Engineer: The target is a bacterial hydroxypyruvate isomerase, and the binder is a nanobody. What makes this site a hard chemical problem?

Analyst: It mixes opposites. Tryptophans and phenylalanines offer greasy, aromatic surface, while aspartates, glutamates, histidines and arginines sit among them. A binder has to fill the hydrophobic parts without burying a charge against its like. Everything here is computed, not measured: a structure prediction model supplies the poses, and its confidence in the interface is used to judge each change.

Engineer: Here are the sequences, each numbered from its first residue.
Target: MTGKLKPSVCIDAVFGDLSVTDAVKRVHDTGIDAFEFWGWWDKDLAEIKRARDDHNMAISACCTKFVSLVDPAVRSDYLNGLEESIAAAKDLDCHTLISQVGDFRKGVPRAEQHDALVDGLTAAAALLEGTDITLVIEPLNELVDHAGYYLIHSDEAFQIVDKVNSPNVRVVFDIYHQQISEGHLIERITSGIDRIGHFHAAGNPGRHELDRGEIHYPSVFAAIAETNYQGYVGLEYWPVEPAEVGLNRIKTWFE
Starting nanobody: QVQLQESGGGLVQPGGSLRLSCAASGSTSNLVFMGWYRQTPGNQRELVATIIAEGGTRYADSLKGRFTISRENAENTVYLQMNSLKPEDTAIYYCKYSRRGKDDILENYWGQGTQVTVSS

Computed backbone of the complex, before any changes:
Amino acid sequence: MTGKLKPSVCIDAVFGDLSVTDAVKRVHDTGIDAFEFWGWWDKDLAEIKRARDDHNMAISACCTKFVSLVDPAVRSDYLNGLEESIAAAKDLDCHTLISQVGDFRKGVPRAEQHDALVDGLTAAAALLEGTDITLVIEPLNELVDHAGYYLIHSDEAFQIVDKVNSPNVRVVFDIYHQQISEGHLIERITSGIDRIGHFHAAGNPGRHELDRGEIHYPSVFAAIAETNYQGYVGLEYWPVEPAEVGLNRIKTWFE
Amino acid sequence: QVQLQESGGGLVQPGGSLRLSCAASGSTSNLVFMGWYRQTPGNQRELVATIIAEGGTRYADSLKGRFTISRENAENTVYLQMNSLKPEDTAIYYCKYSRRGKDDILENYWGQGTQVTVSS
């Protein structure tokens, strides 16, 4: 057993009814030392930094601007958004940027779109070179949440990362999405662990607390803990109980 | 595309009561929470109360016991019962509707606000 995992709370999901200031305080009060969020561009960065510093917290991740990467026609817009996001991440002392890749383009061969992703991420890797920031691409499920999204399966994500061949480009493995898309979670995670830079977690069905539904998270987390993974596990779910109750019930799973 | 219709504000004497109402229409699937927030001039909008889709509630600590949020399931309507009103409760009260959007992030919709004035 290698050690405990590092939880992080996605405040946009778990505490979406609160201000950044109040949400971060609530995360701190549960004994979790990291938080994450989606868009940096729709928040007051000074407020985020004050909340971080007031509670001695880490910011584990935030997103790049949402521009399609599978479409070469908007690649320059994606890279411009990434430059802005790198600057924001440096300002925030945040070392992980989460990127969606865009929707499948009807009428374009899939292999061409795969190659467009590799090319776009290779250009992205050049922007990240010399930084301590990791860009993580996210497979999402198309069955429930993201109909028409391009990147569904973890093995394609791992292939893309291998082709890009940069220490700054990895995968965020969202356990909730991959349960819906493909299952076989422990094997996929452990065999692909060197390509994973971040995790997200939620219960399935419903995307609620981790101890609800069909995913046996204690077993999944034990498997991750036996690897040399050193990153965060982001809690990204819609609470059905007061959020502190659900967080307190599961936090021992990370010890 | 959620539209919010707020009502129930107005002028009331200290110690009085008001009941605010907010009806949501349009694309109302995938609700995460509804709530009430208030704003006084020169200050940031502050939480009053929220109710999640499954019925759990949260209140600002200073308002606990005086205000009650409730929701009518069939109508996508949220209510704020305000009792024992004080002059410091004078504010514009905003309804908020938050739903899960396409990118799995919250889509937040706000009402236009309804004035509550508590004057002696």

Engineer: Start in CDR3, the third binding loop. Is the L106F variant predicted to strengthen or weaken binding to the target?

Analyst: Predicted to weaken it. The starting template has no reliably placed interface, and neither does the mutant, so there are no contacts to explain the drop. The template keeps Leu106.

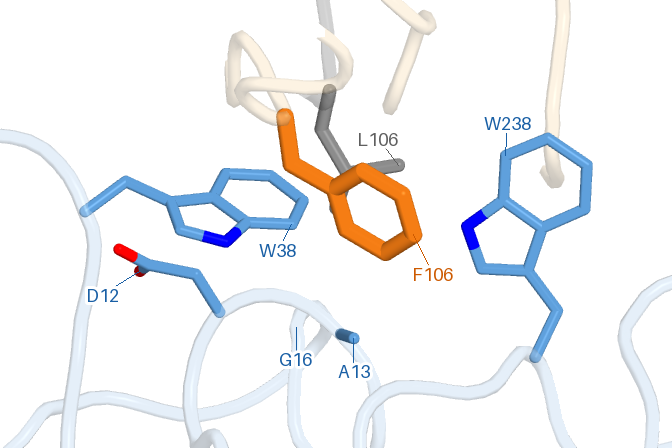
Close-up of L106F, with the old side chain gray, the new one orange, and target residues including Asp12, Gly16, Trp38 and Trp238 in blue. The close-ups each come from a single predicted structure, whose polar contacts are dashed; the text follows the consensus of the predictions, so the two can differ.

Engineer: Two mutations together in the same loop, K102R and D104Q. What's the effect on binding to the target?

Analyst: Negative, by prediction. One mutation keeps a positive charge and the other removes a negative one, but neither version docks reliably. The contacts can't say which change hurts, and both are dropped.

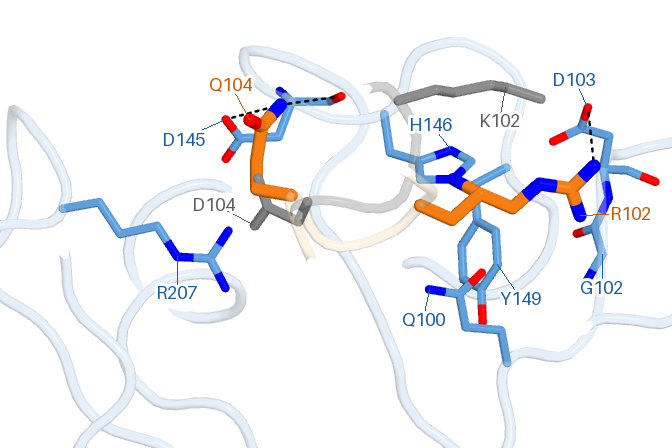
Close-up of K102R and D104Q, with target residues including Gln100, Asp103, His146 and Arg207.

Engineer: Between those two positions sits the binder's Asp103. Does the D103N variant weaken or strengthen the association of the binder with the target?

Analyst: Strengthens it, by a large predicted margin. The interface now resolves: the binder's Asn103 lies against the target's Phe66 and Gln100, and its backbone hydrogen-bonds to Gln100. Asparagine is about the size of aspartate but uncharged, which probably suits a neutral, polar neighbor like Gln100 better. With no dependable earlier pose to compare, that stays an inference. The template now carries Asn103.

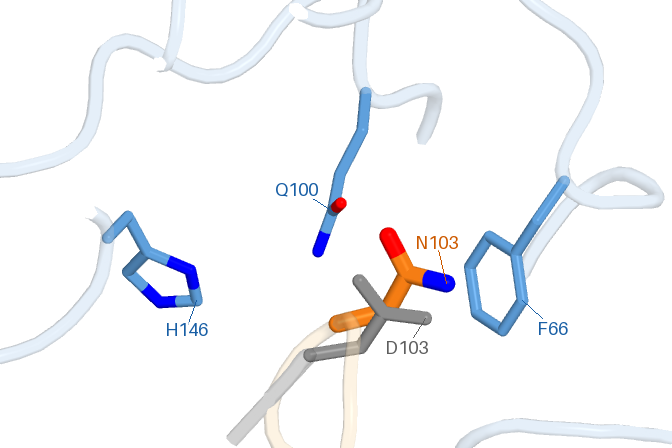
Close-up of D103N, with the target's Phe66, Gln100 and His146.

Engineer: Over to CDR2. Verdict on A53E?

Analyst: Beneficial, by a plain predicted margin. The contacts don't show why. Neither Ala53 nor Glu53 holds a steady contact with the target, and the binder's Arg58 even loses a salt bridge with the target's Glu244. Glu53 joins the template without an explanation.

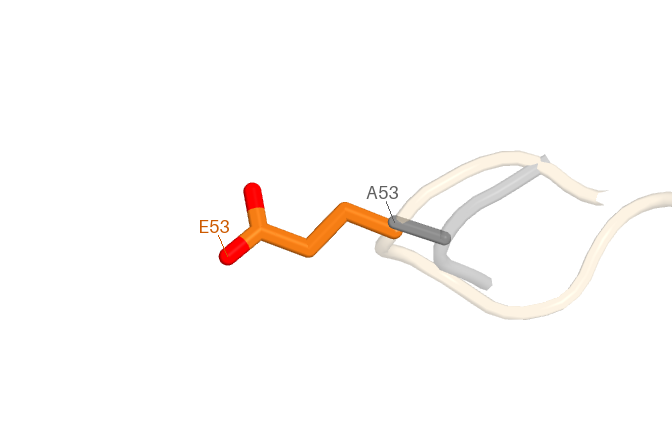
Close-up of A53E, where no target residue is close enough to be drawn.

Engineer: I'm planning to introduce G56V in CDR2 and K102R in CDR3 together. What happens to binding?

Analyst: Predicted binding increases, again plainly. Gly56 only grazes the target's Val240, whereas Val56 rests against Val240 and Glu241. Lys102 already forms a salt bridge with the target's Asp103. Arg102 keeps it, lies against His146 and hydrogen-bonds to the backbone of Ala147, while its own backbone hydrogen-bonds to His146. The binder's Leu106 also gains contact with Gly16. Added hydrophobic surface and a larger cationic side chain both plausibly help, but nothing separates their shares. Both mutations enter the template.

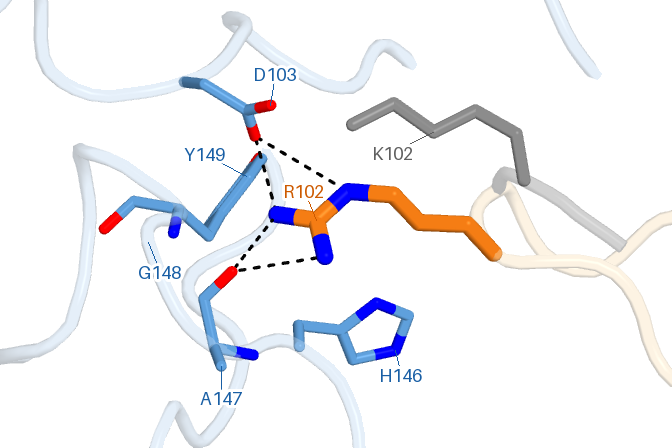
Close-up of K102R, with target residues including Asp103, His146 and Ala147.

Engineer: Back in CDR2, is the T50Q variant predicted to strengthen or weaken binding to the target?

Analyst: Predicted to weaken it, severely. Thr50 touches the target's Asp17 and hydrogen-bonds to it. With Gln50 the model no longer settles on an interface. Glutamine can still hydrogen-bond, so its extra length is the likelier problem. Thr50 stays.

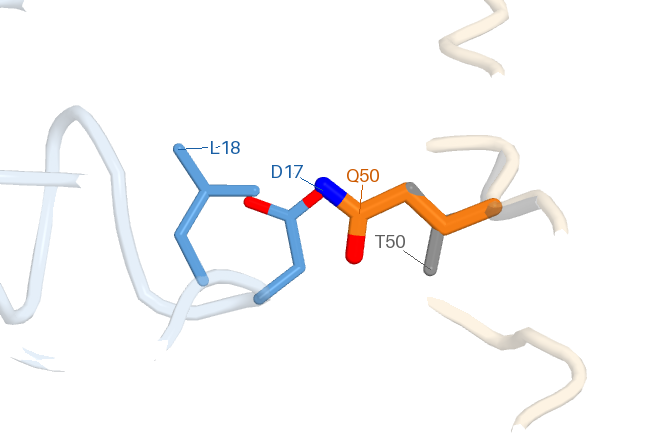
Close-up of T50Q, the variant laid onto the earlier design's pose, with the target's Asp17 and Leu18.

Engineer: Two positions along, what's the effect of I52E on binding to the target?

Analyst: Negative, and strongly so in the prediction. Ile52 makes only a marginal contact with the target's Pro239. Glu52 instead comes near Asp17, and two negative charges there probably repel. The binder's Arg102 also loses its contact with His146. Ile52 stays in the template.

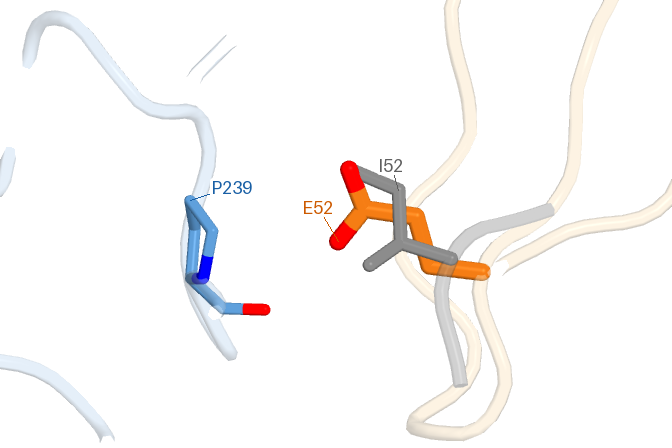
Close-up of I52E, with the target's Pro239.

Engineer: Still in CDR2, does the R58L variant weaken or strengthen the association of the binder with the target?

Analyst: Weakens it, by a large predicted margin. Arg58 lies along Phe15, Asp17 and Leu18 of the target and forms a salt bridge with Asp17, despite sitting near the like-charged Arg26. Leu58 can't make that salt bridge, which may be why the interface is no longer placed with confidence. Arg58 is kept.

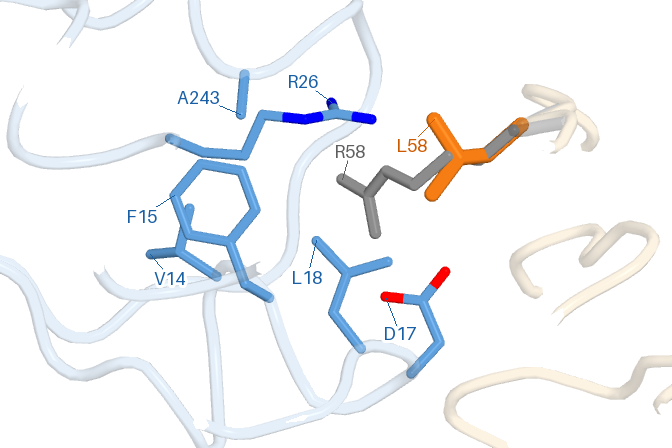
Close-up of R58L, the variant laid onto the earlier design's pose, with target residues including Phe15, Asp17, Leu18 and Arg26.

Engineer: The template has changed since L106F first came up. Verdict on L106F now?

Analyst: Detrimental, by a plain predicted margin. This time there are contacts to read. Leu106 nestles against the target's Gly16, Trp38 and Trp238. Phe106 keeps all three and adds Asp12, but the binder's Val32, in CDR1, loses its contact with Trp238. The bulkier ring perhaps crowds its neighbors. Leu106 remains.

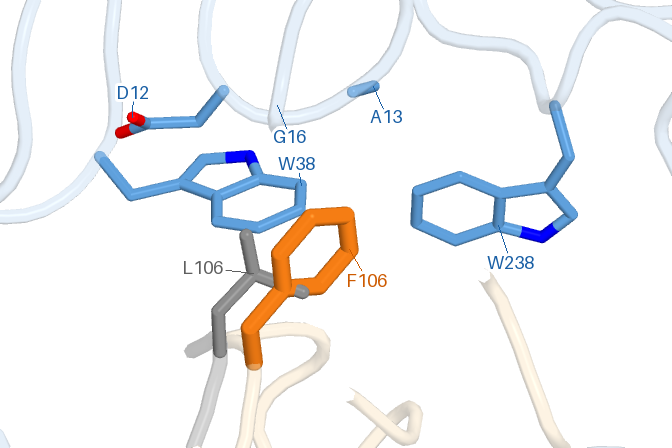
Close-up of L106F in the updated template, with target residues including Asp12, Gly16, Trp38 and Trp238.

Engineer: I'm planning to introduce R100F and N103V, both in CDR3. What happens to binding?

Analyst: Predicted binding decreases sharply. In the template, Arg100 lies against the target's Trp238, and Asn103 against Phe66 and Gln100. The double mutant has no trustworthy interface. It swaps a charged and a polar side chain for hydrophobic ones, so lost polarity may be to blame, but the pair can't show which position matters more. Neither mutation is kept.

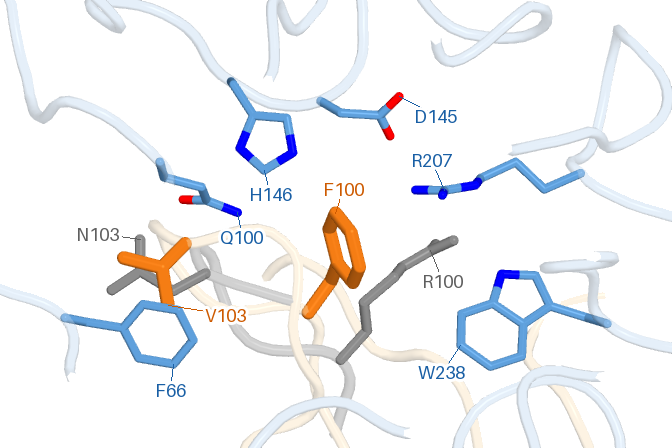
Close-up of R100F and N103V, with target residues including Phe66, Gln100, Arg207 and Trp238.

Engineer: Return to Arg58, this time with an aromatic replacement. Is the R58F variant predicted to strengthen or weaken binding to the target?

Analyst: Predicted to weaken it, again severely. The same contacts are at stake, including the salt bridge with the target's Asp17, and the confident interface disappears as it does with leucine. Since neither a branched nor an aromatic hydrophobic side chain substitutes, the positive charge is probably what counts. Arg58 stays.

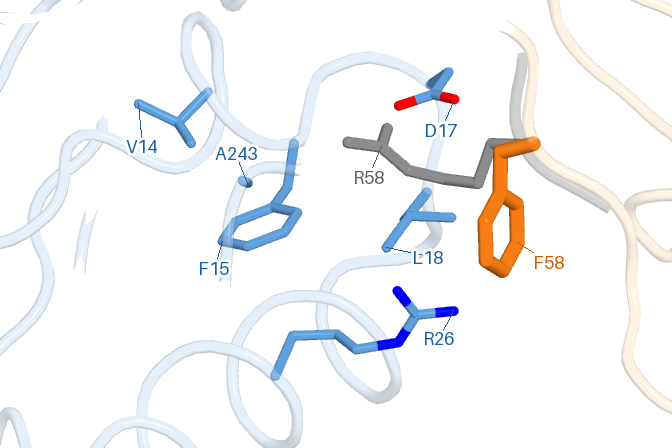
Close-up of R58F, the variant laid onto the earlier design's pose, with target residues including Phe15, Asp17, Leu18 and Arg26.

Engineer: And position 52 with a small polar residue: what's the effect of I52S on binding to the target?

Analyst: Positive, by a plain predicted margin. Ser52 gives up the slight contact with the target's Pro239, and Arg102 again loses its contact with His146. I52E shows that same Arg102 loss, so it can't be what decides the outcome here. Serine is small and uncharged, so it avoids glutamate's clash with Asp17, but the contacts don't explain why it beats isoleucine. Ser52 enters the template.

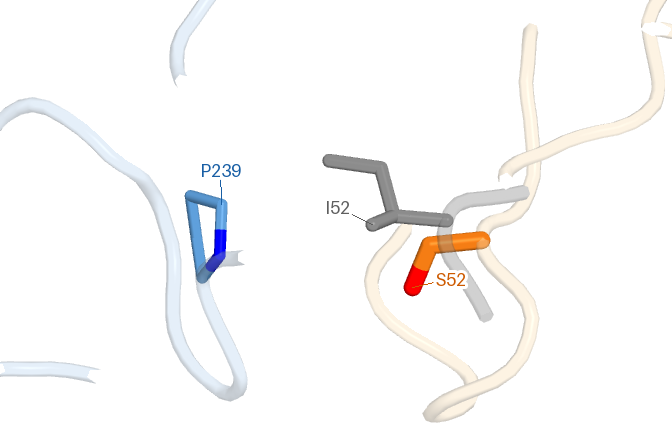
Close-up of I52S, with the target's Pro239.

Engineer: Now two CDR3 arginines at once. Does the R100S and R102N variant weaken or strengthen the association of the binder with the target?

Analyst: Weakens it, by a large predicted margin. Arg100 lies against the target's Trp238, though near the like-charged Arg207. Ser100 makes only passing contact with Asp145, His146 and Arg207. Arg102 has its salt bridge with the target's Asp103 and its hydrogen bonds around His146 and Ala147, while Asn102 holds nothing steadily. The binder's Asp104 also ends up near the target's Glu138 and Glu236, like charges all. Losing two positive charges beside an acidic patch is a likely cause, but the shares can't be divided. Both arginines stay.

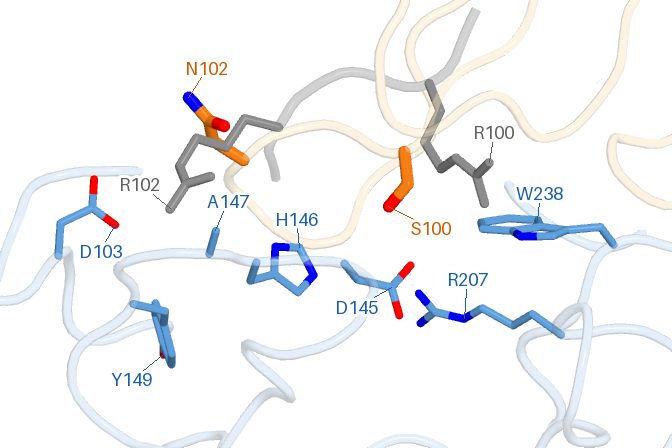
Close-up of R100S and R102N, with target residues including Asp103, His146, Arg207 and Trp238.

Engineer: Back to CDR2. Verdict on E54V?

Analyst: Neutral, by prediction. Glu54 touches the target's His208 and Val240. Val54 keeps Val240 and loses His208. The retained hydrophobic contact may offset the lost one. With no gain, the template keeps Glu54.

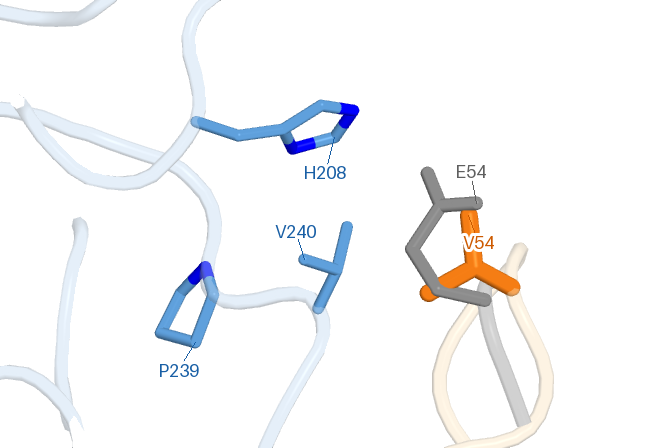
Close-up of E54V, with the target's His208, Pro239 and Val240.

Engineer: I'm planning to introduce D104L in CDR3. What happens to binding?

Analyst: Predicted binding stays put. Asp104 touches the target's Trp38, hydrogen-bonds to His146 and forms a salt bridge with Arg207. Leu104 keeps only Trp38, and the neighboring Leu106 loses Trp238. A greasier side chain against Trp38 may compensate for the lost polar contacts. The template keeps Asp104.

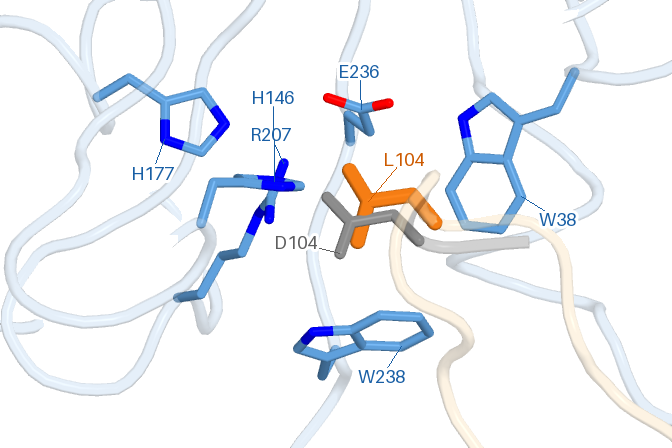
Close-up of D104L, with target residues including Trp38, His146, Arg207 and Trp238.

Engineer: So which design comes out on top?

Analyst: The template as it now stands, carrying I52S, A53E, G56V, K102R and D103N. It is predicted to be far better than the starting nanobody, with a confidently placed interface. Whether it really binds is unknown.
Best design: QVQLQESGGGLVQPGGSLRLSCAASGSTSNLVFMGWYRQTPGNQRELVATISEEGVTRYADSLKGRFTISRENAENTVYLQMNSLKPEDTAIYYCKYSRRGRNDILENYWGQGTQVTVSS

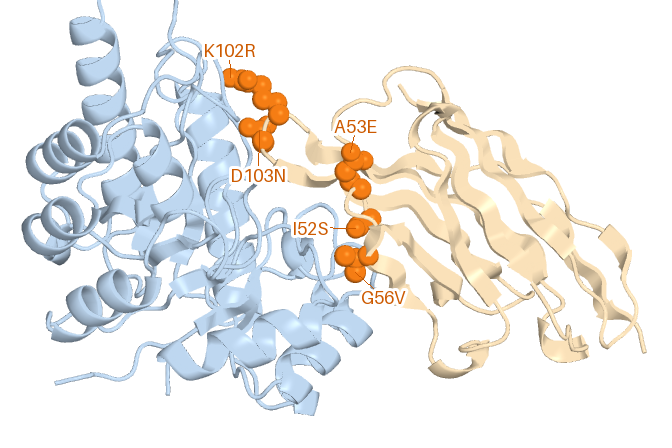
The whole final complex, target pale blue and binder pale orange, with the side chains that differ from the start as orange spheres.

Engineer: What does this target want from a binder?

Analyst: The predictions favor a positive charge at position 58, facing the target's Asp17, since both hydrophobic replacements fail there. Beside it, position 50 favors a short threonine over a longer glutamine. Position 52 favors a small, uncharged serine and does badly with an acid.

In CDR3, position 106 favors leucine against the target's tryptophans, with phenylalanine worse in both templates. Position 103 favors asparagine over aspartate. Arginines at 100 and 102 look valuable, but they are only ever changed alongside other positions, so their individual weight is uncertain. The same holds for valine at 56, which arrives together with Arg102.

Positions 54 and 104 look tolerant of a hydrophobic swap, so a visible salt bridge isn't always essential. Glu53 helps for reasons the contacts don't reveal. Val32, Phe33, Tyr37 and Ile105 also touch the target in the final model, but they are untested.

What to avoid, on these predictions, is an acid near Asp17, extra bulk at 50 or 106, and trading away Arg58's charge for grease.